Q: What are the two sequences?

A: The target is an M48 family metalloprotease, possibly a single domain of it: MSFLDWPAEEVFPTQRAQLRRRRVTLDLFRKFREAFPEITYELIWQSATINSQAWRFGPRLHVLVYGGLVRYPGMTRAGLALVLAHETGHHLGGPPYDPALPLISWQGQADYWAANEGMTKVFGLEAKRLTLRGARAIYDLHAAFEGRSQEDEADLAADCRREIFLAAASGQAMPECAKRALSHF

The starting binder is a nanobody, numbered sequentially rather than by an antibody scheme: QVQLVESGGGLVQAGGSLRLSCAASGRTSDIFMLGWFRQAPGKEREIVGAIQVEIDKPYYADSVRGRVTISRDYAQNTVYLQMNSLKPEDTAVYYCAAEADLKGRIIFDIAMIPYWGQGTQVTVSS

Predicted complex (target, then binder):
Amino acid sequence: MSFLDWPAEEVFPTQRAQLRRRRVTLDLFRKFREAFPEITYELIWQSATINSQAWRFGPRLHVLVYGGLVRYPGMTRAGLALVLAHETGHHLGGPPYDPALPLISWQGQADYWAANEGMTKVFGLEAKRLTLRGARAIYDLHAAFEGRSQEDEADLAADCRREIFLAAASGQAMPECAKRALSHF
Amino acid sequence: QVQLVESGGGLVQAGGSLRLSCAASGRTSDIFMLGWFRQAPGKEREIVGAIQVEIDKPYYADSVRGRVTISRDYAQNTVYLQMNSLKPEDTAVYYCAAEADLKGRIIFDIAMIPYWGQGTQVTVSS
């Protein structure tokens, strides 16, 4: 899990706002399933966990989104779309792979693939605009929880993830911050 | 960091039922999936099923769908495999397996599983 549990000071959105966010999420799943029919997209609505995951069951490819992430006040439709593209990128993004999980694209590669290829396949001409808006939502979420763990974490810093999304959306090379993080492995 | 101990194997007649148990101990708070693999003589180890522990959502391999049920005893960190209508081809060593949540990425696949039990023999006689 890249984020902490639901913070104590957070309040749930109204039930109407929650239902709206759930509907948006399911609509995004429909769009992603159309573009990537080999992947099963699942919403774990009742979970308060603020996270998402790529996972495999034998040969079957899954993406899970937890209800806490959908309800998070700073989360937007563009943010959720980029999260889905990121998790899809773990399955489809290719090398470099995670050192501990060699069937899964490395975190930075999943980010790059999402912004360079995944969002375009789903959203076409709107992809760059949605990616830039989504990158801000992911940055704000990531930065809010950054520093809650050890300084030596191997994860990408929030600033670096934002650089990756921006570079990828513009067709530019993988940023140096990501290359340094990968060489740490 | 995680220890898995299977029990409940044995000899059973075709058509019968058997319940396997897997007790998990150690650093169990990070476990994302608990499940079962099996290995018949001369064959590769194959997935049987698993349960996602946060919401108790089970997943089954197509080869056993409809004949097995996975359930969990939260209080004792134990997962069960109920097998019904057993056939001689179900004869195998059954292994409990666990996968931890590593930075929001999970692969429940034989090549990636970090924690295994020692296995329990199930023999189905004709």

Every structure and binding outcome here is computed, and none is measured.

Q: Where does the nanobody sit?

A: On target strands carrying E42, I44 and the stretch from Q53 to F57. Binder residues from CDR1, CDR2 and the framework cover the exposed W55 and F57. CDR3 pairs its backbone with the target's A54 and R56, and reaches the target's helical H90 and a loop bearing D98, L101 and I104.

Q: Where does the binder candidate F32->Y + K103->P + R105->E + D109->E stand against the start?

A: Behind it in predicted binding, with no reliable pose. Binder F32 in CDR1 originally rests on target Q53, W55 and L64, while R105 in CDR3 forms a salt bridge with target D98. Reversing that charge may hurt, but these replacements cannot be judged separately.

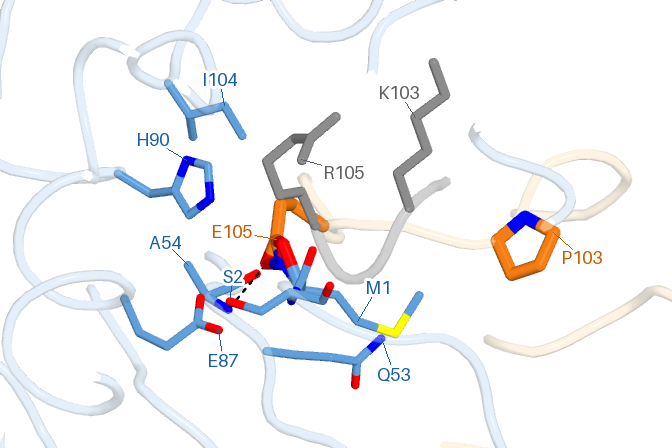
R105->E and K103->P with target residues including E87, H90 and I104; close-ups show old side chains in gray, new ones in orange and the target in blue. The close-ups each come from a single predicted structure, whose polar contacts are dashed; the text goes by what most predictions agree on, which may be fewer bonds.

Q: With K103->G alone, does the binder hold on any differently?

A: Not really; the prediction is about the same. This CDR3 lysine only grazes target M1 and A154. Glycine makes no lasting contact and the pose shifts, so the side chain appears dispensable. The starting design stays.

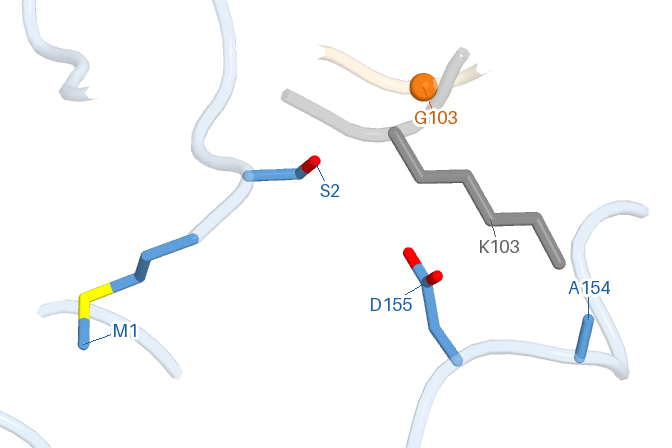
K103->G with target M1, S2, A154 and D155.

Q: Is F32->L + Y59->D + R105->E favourable or unfavourable?

A: Strongly unfavourable in the prediction, which yields no dependable pose. Binder Y59 in CDR2 hydrogen-bonds to target E42 and lies against W55 and F57. Aspartate would remove that ring and bring negative charge toward E42, though the other replacements may also contribute.

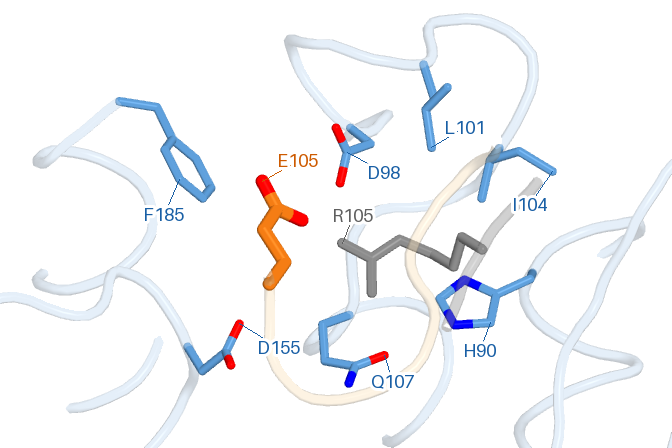
R105->E, overlaid on the earlier pose, with target residues including H90, D98 and D155.

Q: How does D101->A + L102->V + K103->G + P114->A compare with the best design so far?

A: It is predicted to be ahead and becomes the best design so far, with all these CDR3 replacements carried forward. The pose shifts, and binder V102 packs against target L101, where leucine had no steady contact. Yet the binder loses D101's hydrogen bonds to target M1 and Q53, and E54's to target S47. Neither P114 nor its alanine makes lasting contact. The new hydrophobic packing may help, but the contacts do not fully explain the gain.

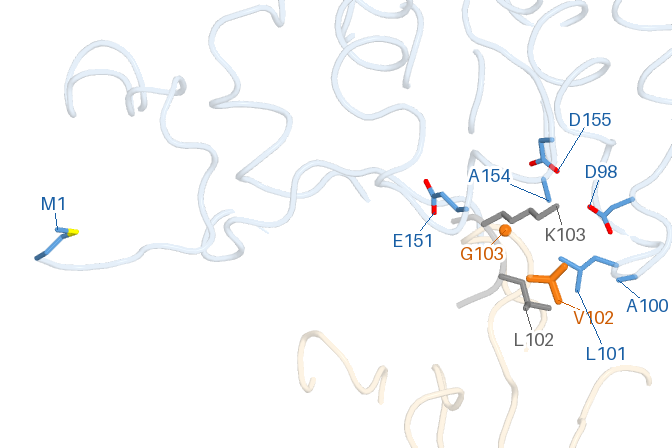
K103->G and L102->V with target residues including M1, A100 and L101.

Q: Does F32->V + Y59->K + F108->Y + D109->L change the binder's hold?

A: Yes, the modelled hold is far weaker, and no pose is trustworthy. Binder F32 had touched target Q53, and Y59 had covered target E42, W55, F57 and H62. Binder F108 had packed on target F57, its backbone bonded to R56 and G58. Disturbing these aromatic residues together plausibly spoils the fit.

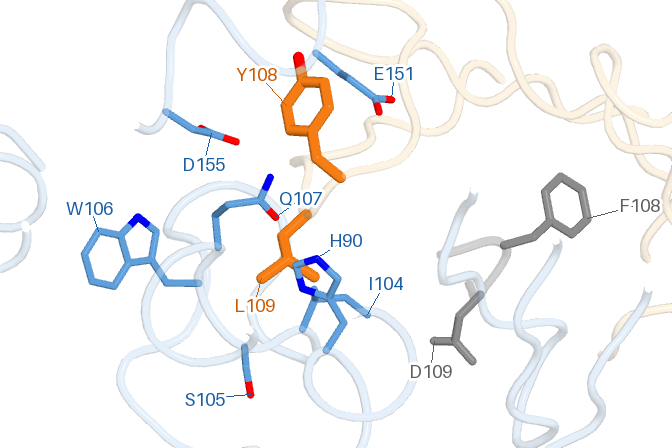
D109->L and F108->Y, overlaid on the earlier pose, with target residues including H90, W106 and Q107.

Q: Is Q52->L good or bad for binding?

A: Neither; it is predicted to be neutral and is not kept. This CDR2 glutamine hydrogen-bonds to target Q53 and Y66, whereas leucine just brushes target L64. As the pose shifts, binder E54 regains its bond to target S47 and binder I55 meets target Q46, which may offset the loss.

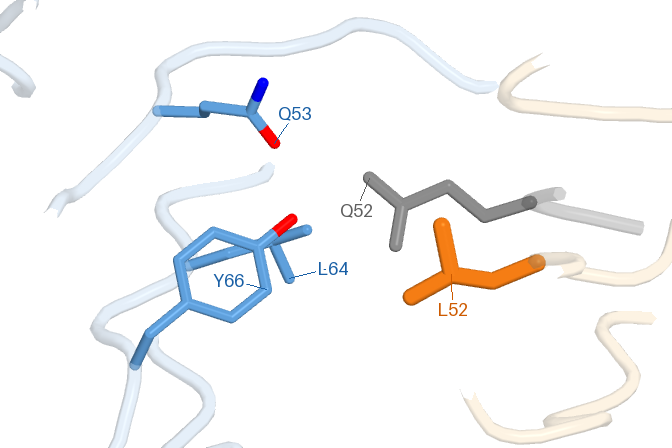
Q52->L with target Q53, L64 and Y66.

Q: Where does M33->Y + K57->Y + R105->H rank?

A: Far behind the best design so far in predicted binding, and its placement is uncertain. Binder M33 had packed on target W55, where tyrosine may be too bulky. Binder K57 had formed a salt bridge with target E42, and R105 with target D98 and D155. Tyrosine and a mostly uncharged histidine are poor substitutes for those positive charges.

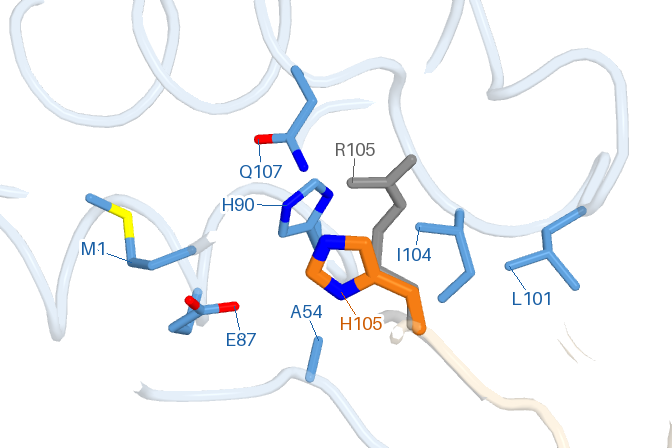
R105->H with target residues including E87, H90 and I104.

Q: Does the binder grip differently with Y59->L + G103->V + I106->F?

A: Yes, it is expected to grip far less well, with no convincing pose. Leucine cannot supply binder Y59's hydrogen bond to target E42. Binder I106 had packed on target W55 and bonded to the backbone of R56, so a larger ring might disrupt that pairing. Binder G103 had no steady contact to lose.

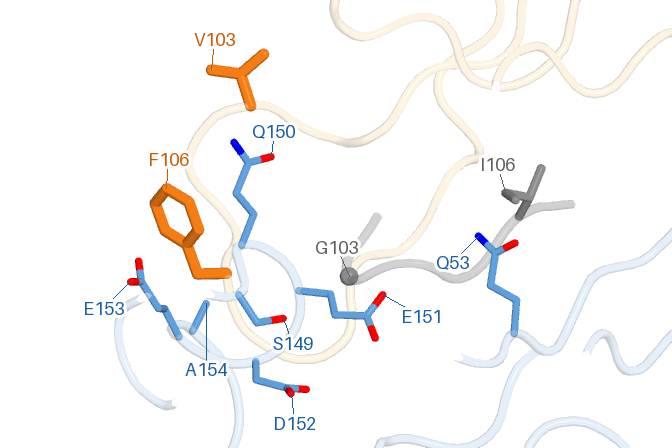
I106->F and G103->V, overlaid on the earlier pose, with target Q53 and the stretch from S149 to A154.

Q: Does K57->R + Y59->N + E99->M favour binding?

A: It is computed to be strongly unfavourable, again without a reliable pose. Arginine retains the charge that binder K57 offers target E42, and binder E99 has no lasting contact. Losing the Y59 ring over target W55 and F57 is therefore the likeliest cause, though it is not isolated.

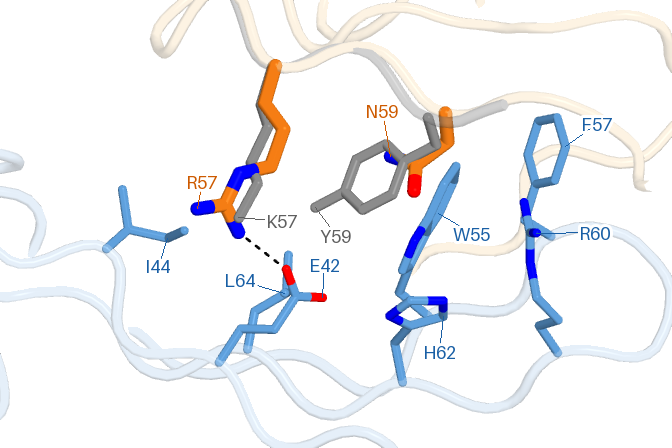
Y59->N and K57->R with target residues including E42, W55, F57 and H62.

Q: How does M33->F + A50->F + Q52->T + Y59->W stand?

A: Far behind in the prediction, which cannot place it with confidence. Binder M33, A50 and Y59 already meet target W55 or F57, so enlarging them all may overcrowd that surface. Threonine may also be too short for binder Q52's bonds to target Q53 and Y66.

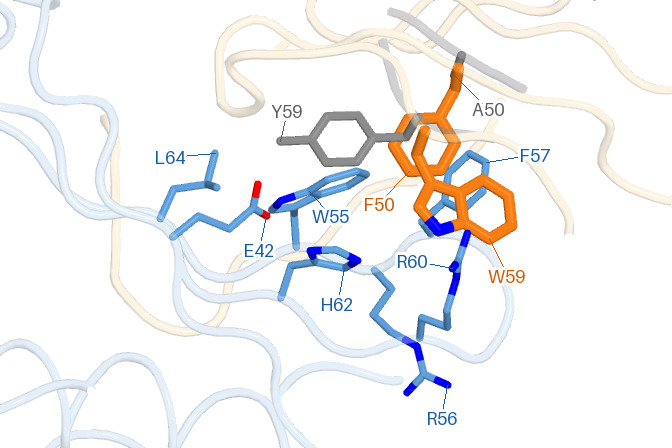
Y59->W and A50->F, overlaid on the earlier pose, with target residues including E42, W55 and F57.

Q: Is the hold any different with A50->P + Y59->E + E99->V + R105->E?

A: Yes, it is predicted to weaken, in a shifted pose. Binder P50 still touches target F57, and position 99 still makes no steady contact. Binder E59 gains a salt bridge with target R60 but gives up target E42 and W55. Binder E105 hydrogen-bonds to target H90 and Q107, but loses arginine's salt bridges and sits near the like-charged target E87. The new polar contacts apparently fail to repay the losses.

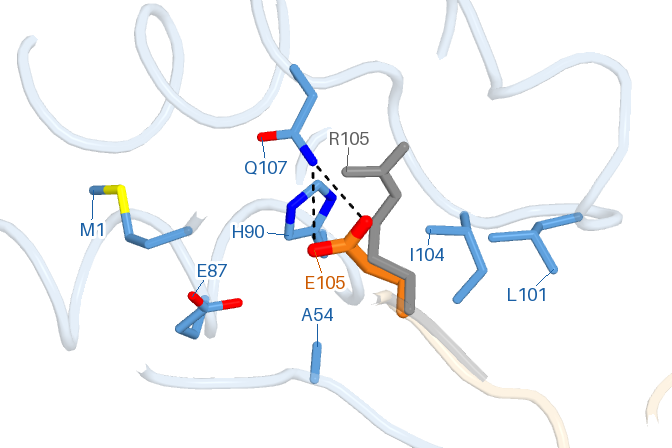
R105->E with target residues including E87, H90 and Q107.

Q: Is M33->V favourable or unfavourable?

A: Strongly favourable in predicted binding, making it the best design so far. Valine in CDR1 packs on target W55, as methionine did. Binder Q52 now also reaches W55, and binder K57 meets target I44. Some contacts go, including binder F32's with target Q53 and binder Q52's bond to target Y66. A shorter, less flexible side chain may let its neighbours settle around the tryptophan, though the contacts alone do not explain so large a gain.

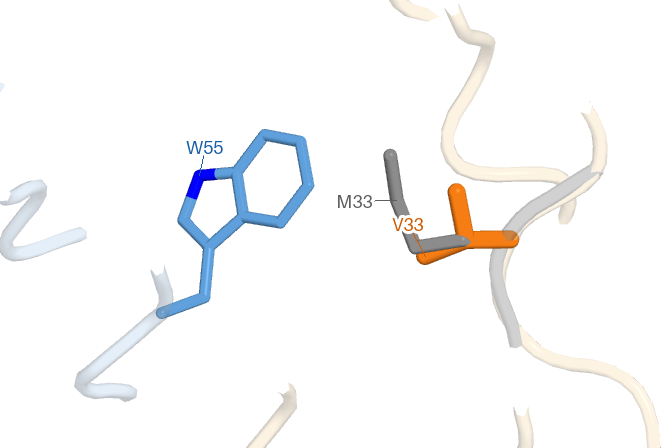
M33->V with target W55.

Q: Where does Q52->L + E99->N + G104->N stand against that?

A: Ahead, by prediction, so all of these replacements join the best design so far. Binder G104 had only a backbone bond to target Q53. Asparagine keeps it, adds hydrogen bonds to target N51 and Q53 and the backbones of M1 and S52, and packs against S2. Binder L52 keeps the packing on target W55 but loses the bond to target Q53, while N99 makes no steady contact. Binder F108 also gains contact with W55. A small amide suits this polar patch, so N104 is the probable contributor, although it is never tried alone.

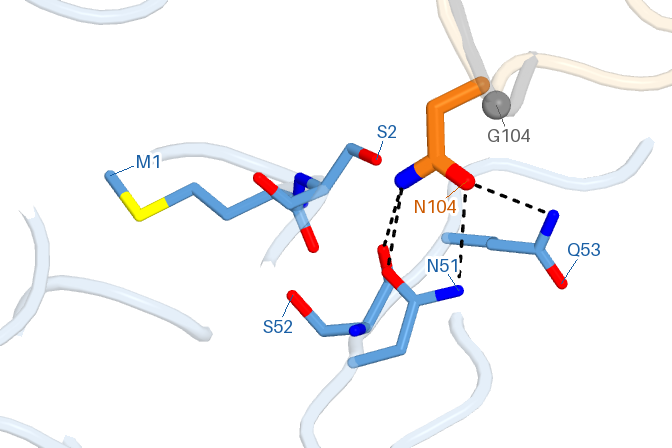
G104->N with target M1, S2, N51, S52 and Q53.

Q: Does Y59->R alter the hold?

A: Yes, the modelled hold is weaker. Arginine forms a salt bridge with target E42 and still touches W55 and F57, but no longer H62. Elsewhere, binder V33 loses target W55, binder N104 loses its bond to target M1, and binder I107 loses target L101. Tyrosine's ring and hydroxyl seem to seat the binder better than an added charge does.

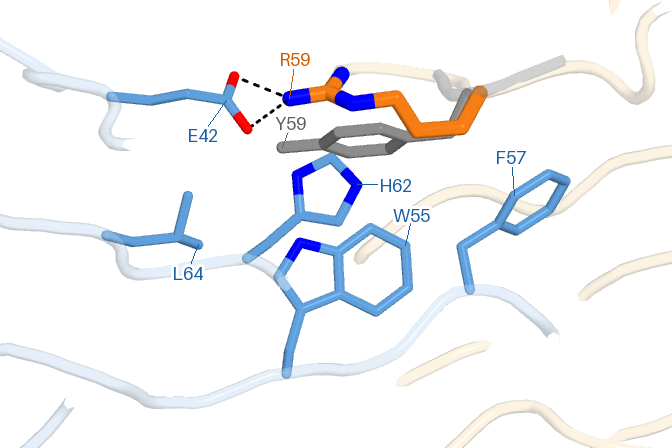
Y59->R with target E42, W55, F57, H62 and L64.

Q: Is L52->V + K57->V + N104->F + I107->F helpful or harmful?

A: Very harmful to predicted binding, and the pose shifts. Binder V52 still meets target W55, but V57 loses the salt bridge to target E42. Binder F104 trades its predecessor's hydrogen bonds for packing on target M1. Binder I107 had nestled against target R56, L101 and I104, whereas phenylalanine finds no lasting contact. Greater hydrophobicity seems no substitute for matched shape and polarity.

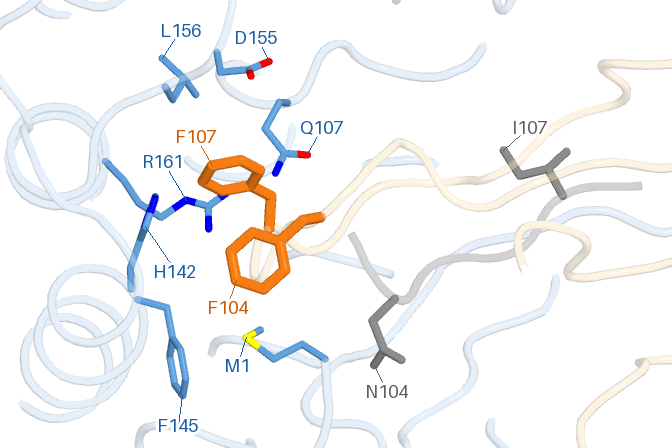
N104->F and I107->F, with the old binder overlaid on the new pose and target residues including M1, H142 and F145.

Q: Which design is best overall?

A: The one carrying M33->V + Q52->L + E99->N + D101->A + L102->V + K103->G + G104->N + P114->A. It is predicted to bind far better than the start, with a confidently modelled interface.

Its sequence is: QVQLVESGGGLVQAGGSLRLSCAASGRTSDIFVLGWFRQAPGKEREIVGAILVEIDKPYYADSVRGRVTISRDYAQNTVYLQMNSLKPEDTAVYYCAANAAVGNRIIFDIAMIAYWGQGTQVTVSS

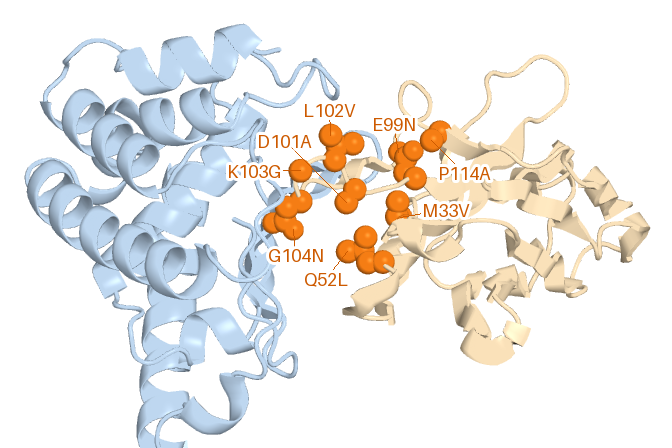
The final complex, with the target pale blue, the binder pale orange and side chains that differ from the start as orange spheres.

Q: What does this target want from a binder?

A: The predictions favour close, uncrowded packing around target W55 and F57, with valine at binder position 33 and tyrosine at 59 best supported by single replacements. Binder A50, L52 and F108 complete that cover. The backbones of binder I106 and F108 pair with the target strand around R56, while binder V102, I107 and M112 give hydrophobic contact with target L101.

Around this core, the predictions favour positive charges at binder 57 and 105, facing target E42 and D98, and a small hydrogen-bonding amide at binder 104, beside target N51 to Q53. Binder 103 needs no side chain.

They argue against replacing binder Y59, reversing the charge at 105, or putting bulky rings at 33, 50, 104, 106 or 107. Apart from Y59, those warnings rest only on combined replacements and are less certain.